# Shaping a minibinder against hydrogenase 2 maturation protease

The binder covered a largely hydrophobic, mostly helical patch on hydrogenase 2 maturation protease from Planctomycetota. Leucine, methionine and phenylalanine side chains made up much of this surface, accompanied by glycines, a proline and a few polar residues.

Target sequence: MKLTVLGIGNILMRDDGVGVRLMEAVRDSRDWGGDQVEFVDGGAGGLGLMPIIESARRLLVLDAADMGLEAGEVRTIAPEQVANSSEGRISLHDAPFIETWRLCRQFFTAPPATLLAIQAADVNYGRDLSPALAGRMTDLTRTAREIVEAMLAEPERLAQPSPPDADTRTDP

Starting binder, 75 residues: SKYIEALVKNVSPGYLKRYFLKNKEVVKFWIRFFSRYLEKLEKKLEEDPDDEEAFELAEEKKEILKELREELKKY

Here is the predicted structure of the unmutated complex.
Amino acid sequence: MKLTVLGIGNILMRDDGVGVRLMEAVRDSRDWGGDQVEFVDGGAGGLGLMPIIESARRLLVLDAADMGLEAGEVRTIAPEQVANSSEGRISLHDAPFIETWRLCRQFFTAPPATLLAIQAADVNYGRDLSPALAGRMTDLTRTAREIVEAMLAEPERLAQPSPPDADTRTDP
Amino acid sequence: SKYIEALVKNVSPGYLKRYFLKNKEVVKFWIRFFSRYLEKLEKKLEEDPDDEEAFELAEEKKEILKELREELKKY
């Protein structure tokens, strides 16, 4: 698989499940074929994410976060560029993928990863998204689908030295 | 935070079996992971042989690896 789209969250806790809900919506939004992209339900996260992270060639992670933004706002984050969560540019309070990814890097070379963090409004017990997130799901799905399409369209060009020696990238 | 690190530090074979051992490749992953963790602990003990916490953790990770290797034989 060229890309793994990993949805994270607990779907029994309202907006905490938006990463999984969004992954499912993107998966179902078109025919992706069978050989370029996979869509994975990571559940609520934790130790079970570690084998998924190790085996992926490239990750797009969809996860709810508390970033102090309006509900349904998104940020695209490169996890290797996040400082300590308490001192980072964005307060990533309760961003469990980042914690797990950092731990993985102490033991493995982690794949390139992008986190699409979605500002949650309500993480109380309940299966339904909050009205704020539910009302944004169509736009969120379009945004995430376009990111997946862009990632699949990127050449895996290594016309320059590959990591760790690659310092410059050329986009098409 | 340190919650995930604490889980890895204190994980038991029963916990892994209950929640994380879905197939042969996942078992192989955990063998690789704990082998590397054990290597880190053994290096720590080379630098400080009186590190009781590192010694106890290393013994625990040896037991986890033994259990994981037995689990791998089932596939």

The binder's first two helices lay against target residues G46, L47, G48 and L103, while its third helix reached M50, P51, E54 and F107. The starting design served as the first running best. All structures and binding effects here were computed, and experiments might show something different.

## Design 1: S1G/Y37R

S1G/Y37R gave a large predicted loss. Binder S1 had formed a backbone hydrogen bond with target E99, and Y37 had packed against target F107. Glycine loosens a chain, while arginine trades an aromatic ring for a flexible, charged arm. Either could have mattered, but the variant had no reliable pose in which to check.

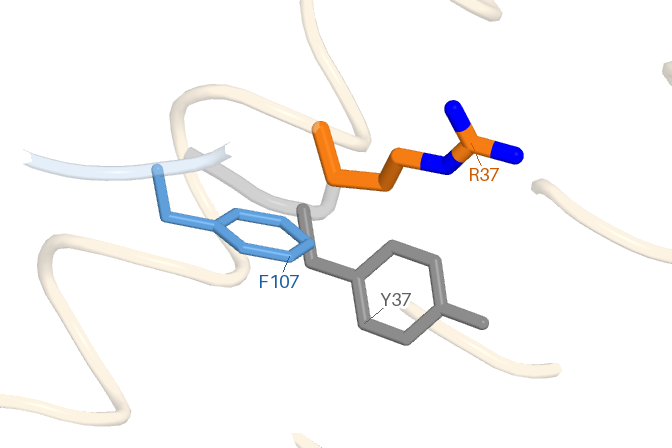
Y37R near target F107, overlaid on the earlier pose, with the old side chain gray, the new one orange and target residues blue. The close-ups each come from a single predicted structure, whose polar contacts are dashed; the discussion ignores those that don't recur across predictions.

## Design 2: W30L/F33V

Predicted affinity was far lower with W30L/F33V. In the binder's third helix, W30 had rested on target L47 and M50, and F33 on M50 and F107. Both replacements were hydrophobic but smaller and nonaromatic, so together they may have left the surface around M50 poorly covered. No trustworthy bound arrangement emerged.

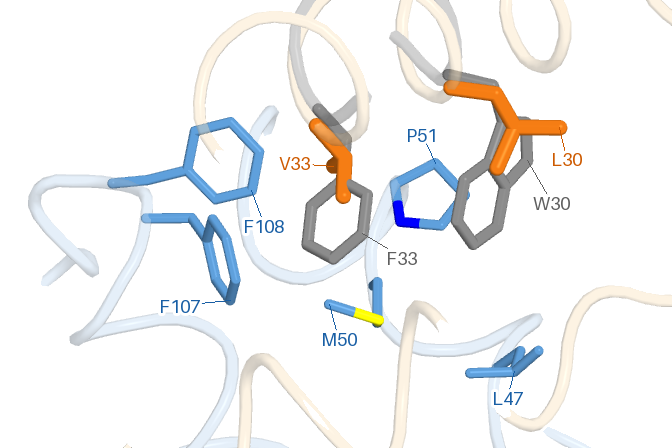
W30L/F33V overlaid on the earlier pose, beside target L47, M50 and F107.

## Design 3: F20Y/F29Y

F20Y/F29Y was expected to be a much weaker binder, and its position on the target was uncertain. Binder F20, in the second helix, had touched target L47 and G48, while F29, in the third, had met M50, P51, E54 and F108. Each substitution added only a hydroxyl group, but in a snug site that group needs both room and a hydrogen-bonding partner.

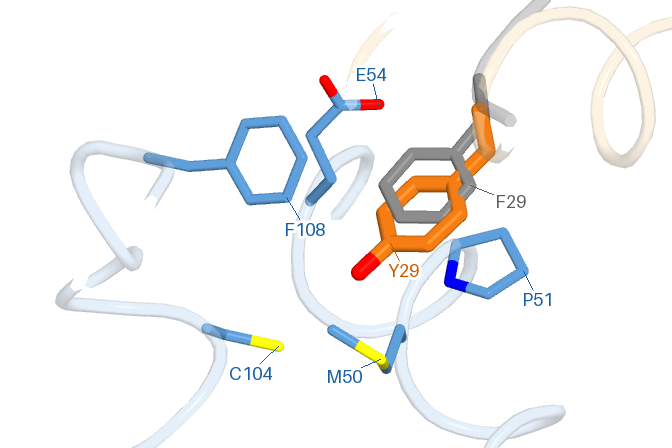
F29Y overlaid on the earlier pose, among target M50, P51, E54 and F108.

## Design 4: F29Q/R32N

The pair F29Q/R32N was predicted to diminish binding sharply. Glutamine put a polar amide where the binder's ring had lain against target M50 and P51. Asparagine, short and neutral, could not reproduce the salt bridge from binder R32 to target E54. With no dependable pose, the cost of lost packing could not be separated from that of lost charge.

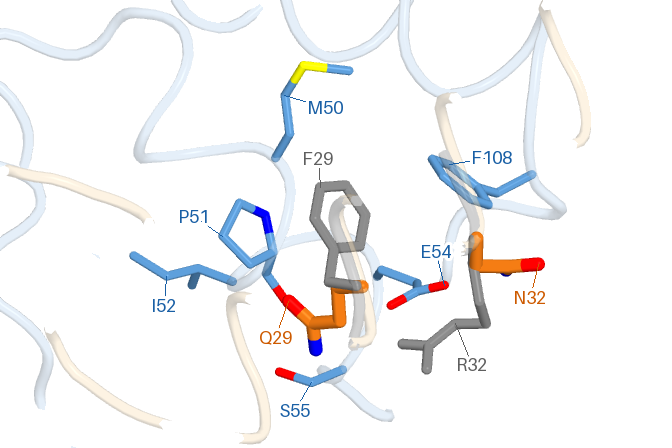
F29Q/R32N overlaid on the earlier pose, near target M50, P51, E54 and F108.

## Design 5: V8T/R32M

A large predicted loss followed V8T/R32M. Binder V8, in the first helix, had packed on target L103, and threonine kept its shape while swapping a methyl group for a hydroxyl. Methionine retained much of the reach of R32 but offered no charge to target E54. Both were plausible costs, although the complex could not be modelled with confidence.

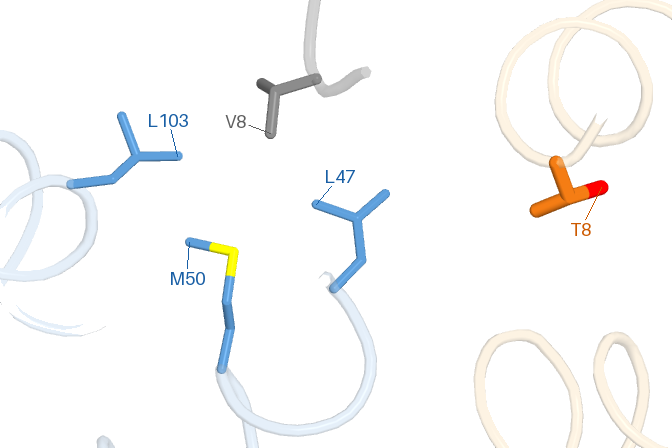
V8T overlaid on the earlier pose, close to target L47, M50 and L103.

## Design 6: I4M/R32Y

With I4M/R32Y, predicted affinity fell steeply. The branched side chain of binder I4 had sat against target G46 and L103, where a longer, more flexible methionine might fit differently. Tyrosine at position 32 again removed the positive partner of target E54. The binding geometry was left unresolved.

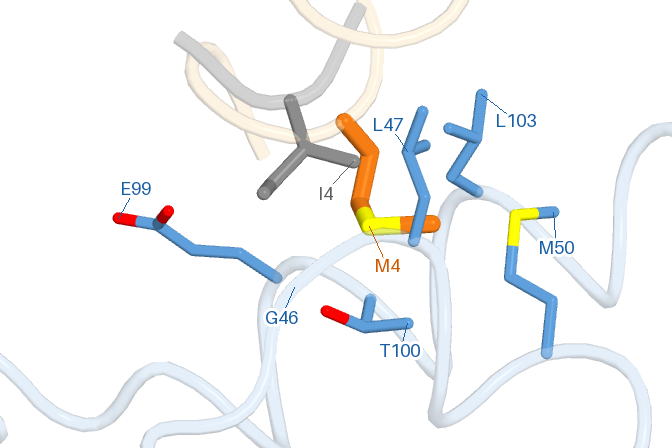
I4M overlaid on the earlier pose, with target G46, L47, E99 and L103.

## Design 7: F29V/F33I

F29V/F33I was expected to bind far more weakly and yielded no convincing pose. The two binder phenylalanines, one helical turn apart, had shared target M50 and extended to F108 and F107, respectively. Valine and isoleucine preserved hydrophobicity, which suggested that ring size and shape also mattered. Branching close to the backbone may have suited the helix less well too.

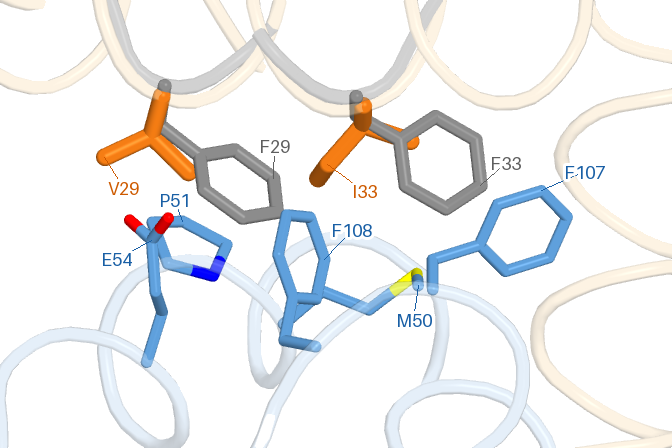
F29V/F33I overlaid on the earlier pose, facing target M50, P51, F107 and F108.

## Design 8: Y15P/Y37I

Combining Y15P and Y37I produced a large predicted loss. Binder Y15 had only grazed target L47, but proline lacks a backbone amide hydrogen and could have disturbed the second helix. Isoleucine removed the ring that Y37 had presented to target F107. Without a reliable placement, neither explanation could be singled out.

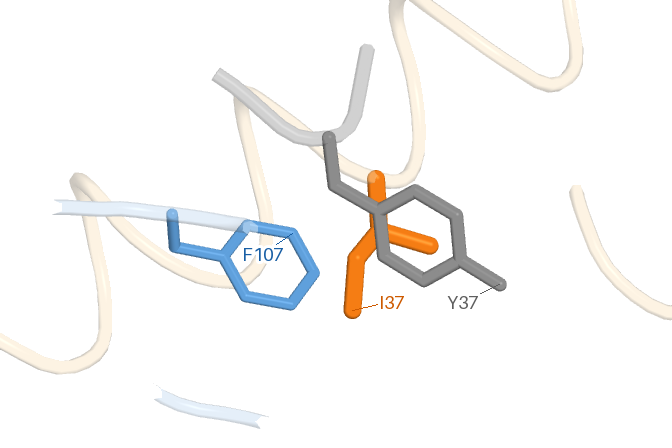
Y37I beside target F107.

## Design 9: F33Y/Y37N

Predicted affinity was much lower for F33Y/Y37N, whose pose was also uncertain. Binder F33 and Y37 had both leaned on target F107, with F33 touching M50 as well. An added hydroxyl at one position and a small amide at the other made this face more polar, probably a poor match for those nonpolar side chains.

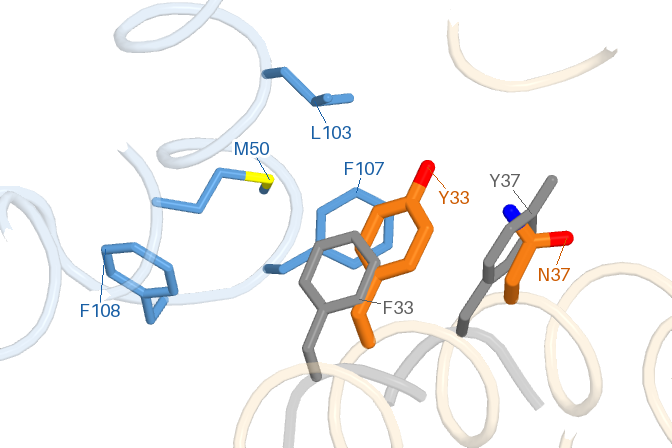
F33Y/Y37N near target M50, L103, F107 and F108.

## Design 10: R32G/F33L

R32G/F33L was predicted to diminish binding greatly, leaving no credible bound structure. Glycine removed the side chain that had paired with target E54, and it also tends to destabilize helices. Leucine offered target M50 and F107 less surface than phenylalanine had. The starting design remained the running best.

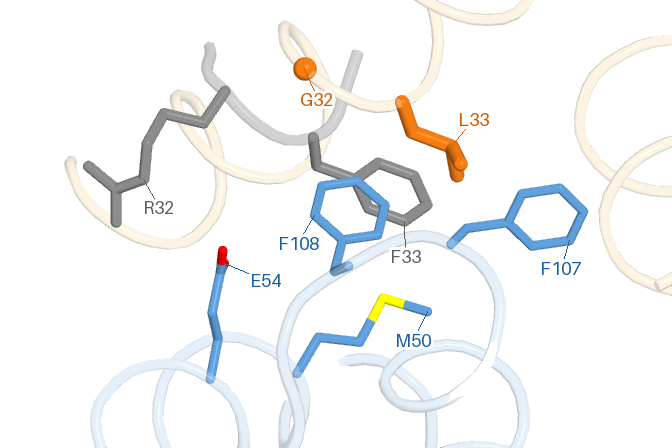
R32G/F33L alongside target M50, E54, F107 and F108.

## Design 11: F20Y/W30F

F20Y/W30F brought a predicted gain and became the running best. Binder F30 kept the tryptophan's contact with target L47 but not with M50, and Y20 no longer touched L47 or G48 consistently. Elsewhere, binder I4 gained packing on target E99, and V11 on L47. The smaller ring at position 30 may have let the binder settle differently, although neither substitution was tested alone.

Because F20Y was accommodated here, F29Y became the likelier cause of the predicted loss in design 3.

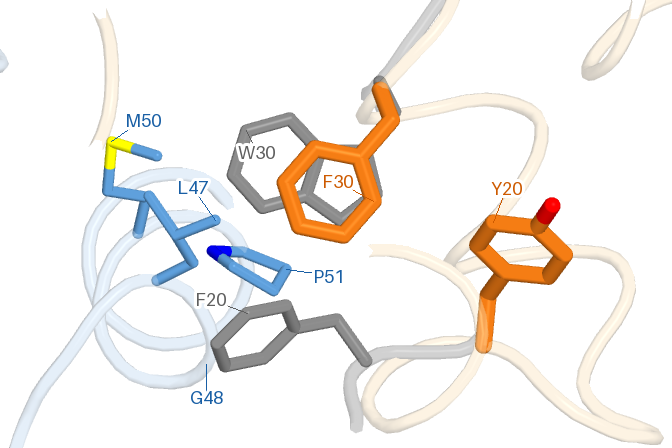
F20Y/W30F next to target L47, G48, M50 and P51.

## Design 12: S12D/P13I

S12D/P13I was predicted to boost binding further, and both substitutions were carried forward. Binder position 12 lay in a loop and position 13 at the start of the second helix. Neither touched the target consistently before or after, so contacts did not explain the result. Aspartate can cap the beginning of a helix, making an effect on the binder's own shape one possibility.

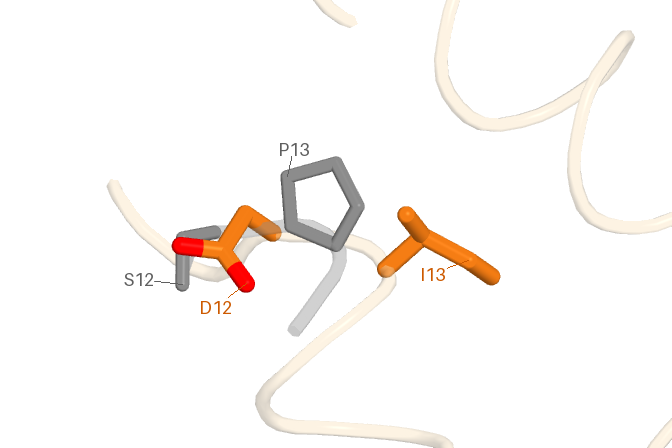
S12D/P13I, with no target residue close enough to be drawn.

## Design 13: S1N/F29E

Against the new running best, S1N/F29E showed a large predicted loss. Binder S1, which by now packed on target E99, became a bulkier asparagine. Glutamate at position 29 replaced the ring that had met target M50, P51 and F108, and would have brought a negative charge near E54. Repulsion and lost packing were both plausible, though no pose was firm enough to show them.

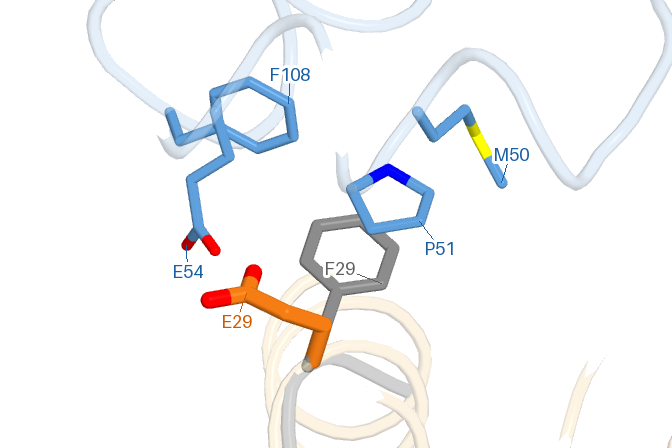
F29E overlaid on the earlier pose, amid target M50, P51, E54 and F108.

## Design 14: R18Q/F29E

R18Q/F29E was likewise expected to be a far weaker binder, with no well-defined placement. Binder R18, in the second helix, had made no lasting contact with the target, whereas F29 had been closely packed against it. Two large predicted losses with different accompanying substitutions pointed to F29E as the likely common cause.

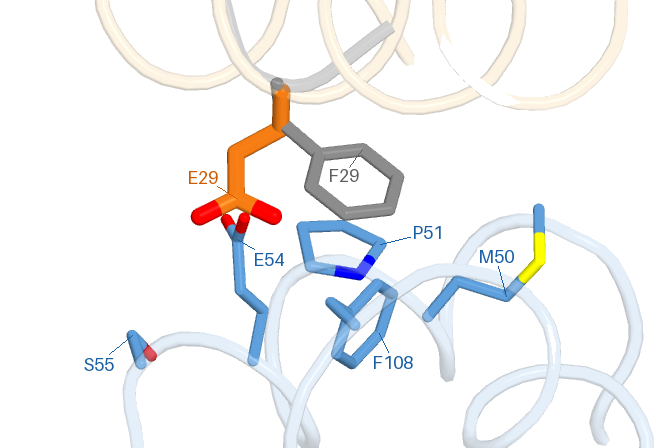
F29E overlaid on the earlier pose, near target M50, P51, E54, S55 and F108.

## Design 15: K2S/Y20D

Predicted affinity was higher with K2S/Y20D, which became the running best. Binder K2 had lacked a stable contact, but S2 packed on target E99. Y20, which in the preceding running best had rested on target L47 and G48, gave way to an aspartate that hydrogen-bonded to the G48 backbone. Binder Y15 also gained packing on L47.

Glycine leaves its backbone accessible, which may suit a short hydrogen-bond acceptor such as aspartate. The gain in predicted binding nevertheless belonged to the pair.

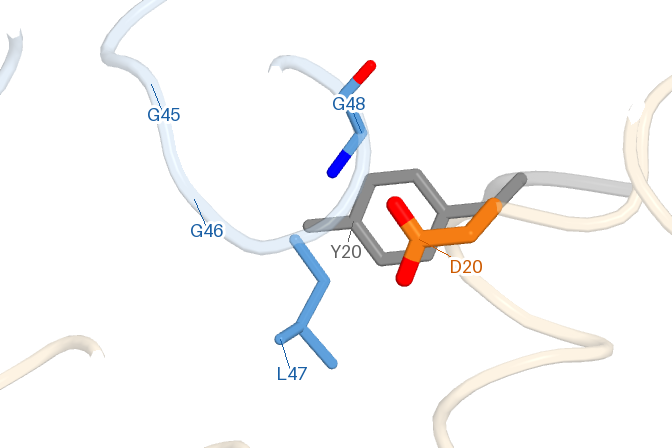
Y20D beside target G45, G46, L47 and G48.

## Design 16: E39K/D50N

E39K/D50N gave a predicted loss and was not kept. Binder position 39, in the third helix, and position 50, in a loop, had no persistent target contacts in either design. However, binder D20 lost its hydrogen bond to target G48, while Y19 packed on L47 and G48 and bonded to the L47 backbone. The altered charge may have acted indirectly, but the contacts did not show how.

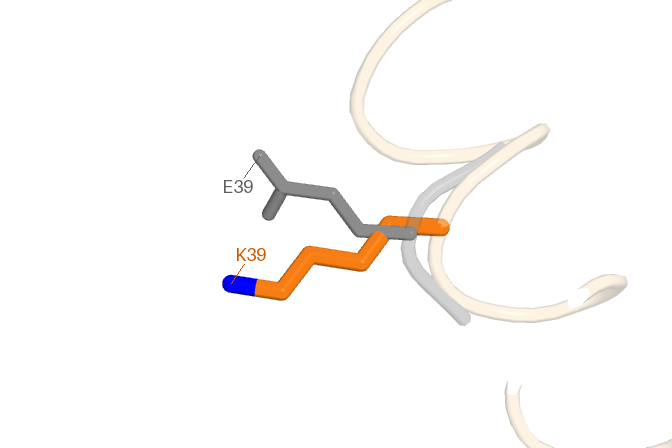
E39K, with no target residue near enough to appear.

## What the predictions favored

Design 15 was the best overall, carrying K2S/S12D/P13I/F20D/W30F relative to the start. Its predicted affinity was far higher, and its interface was modelled with confidence.

Final sequence: SSYIEALVKNVDIGYLKRYDLKNKEVVKFFIRFFSRYLEKLEKKLEEDPDDEEAFELAEEKKEILKELREELKKY

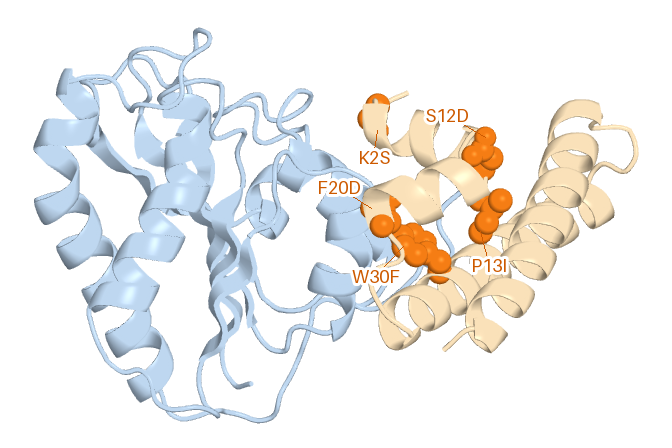
The whole final complex, with the target pale blue, the binder pale orange and the side chains that differ from the start as orange spheres.

The predictions favored an aromatic face on the binder's third helix: F29 against target M50, P51, E54 and F108, F33 between M50 and F107, and Y37 on F107. Beside these rings, positively charged R32 paired with target E54, while R36 and K40 hydrogen-bonded to the backbones of F107 and Q106. Binder L41 and K44 also packed on target P172.

Target L47 was best served by a hydrophobic cluster of binder I4, L7, V11, Y15 and F30, with I4 also reaching G46, E99, T100 and L103. Short polar side chains suited the nearby sites, with binder S2 against target E99 and D20 at the G48 backbone.

The changes to avoid were a negative charge at binder position 29, smaller or more polar replacements for the rings at 29, 33 and 37, and removal of the positive charge at 32. Every design containing one of these showed a large predicted loss, although substitutions always came in pairs, leaving their individual contributions uncertain.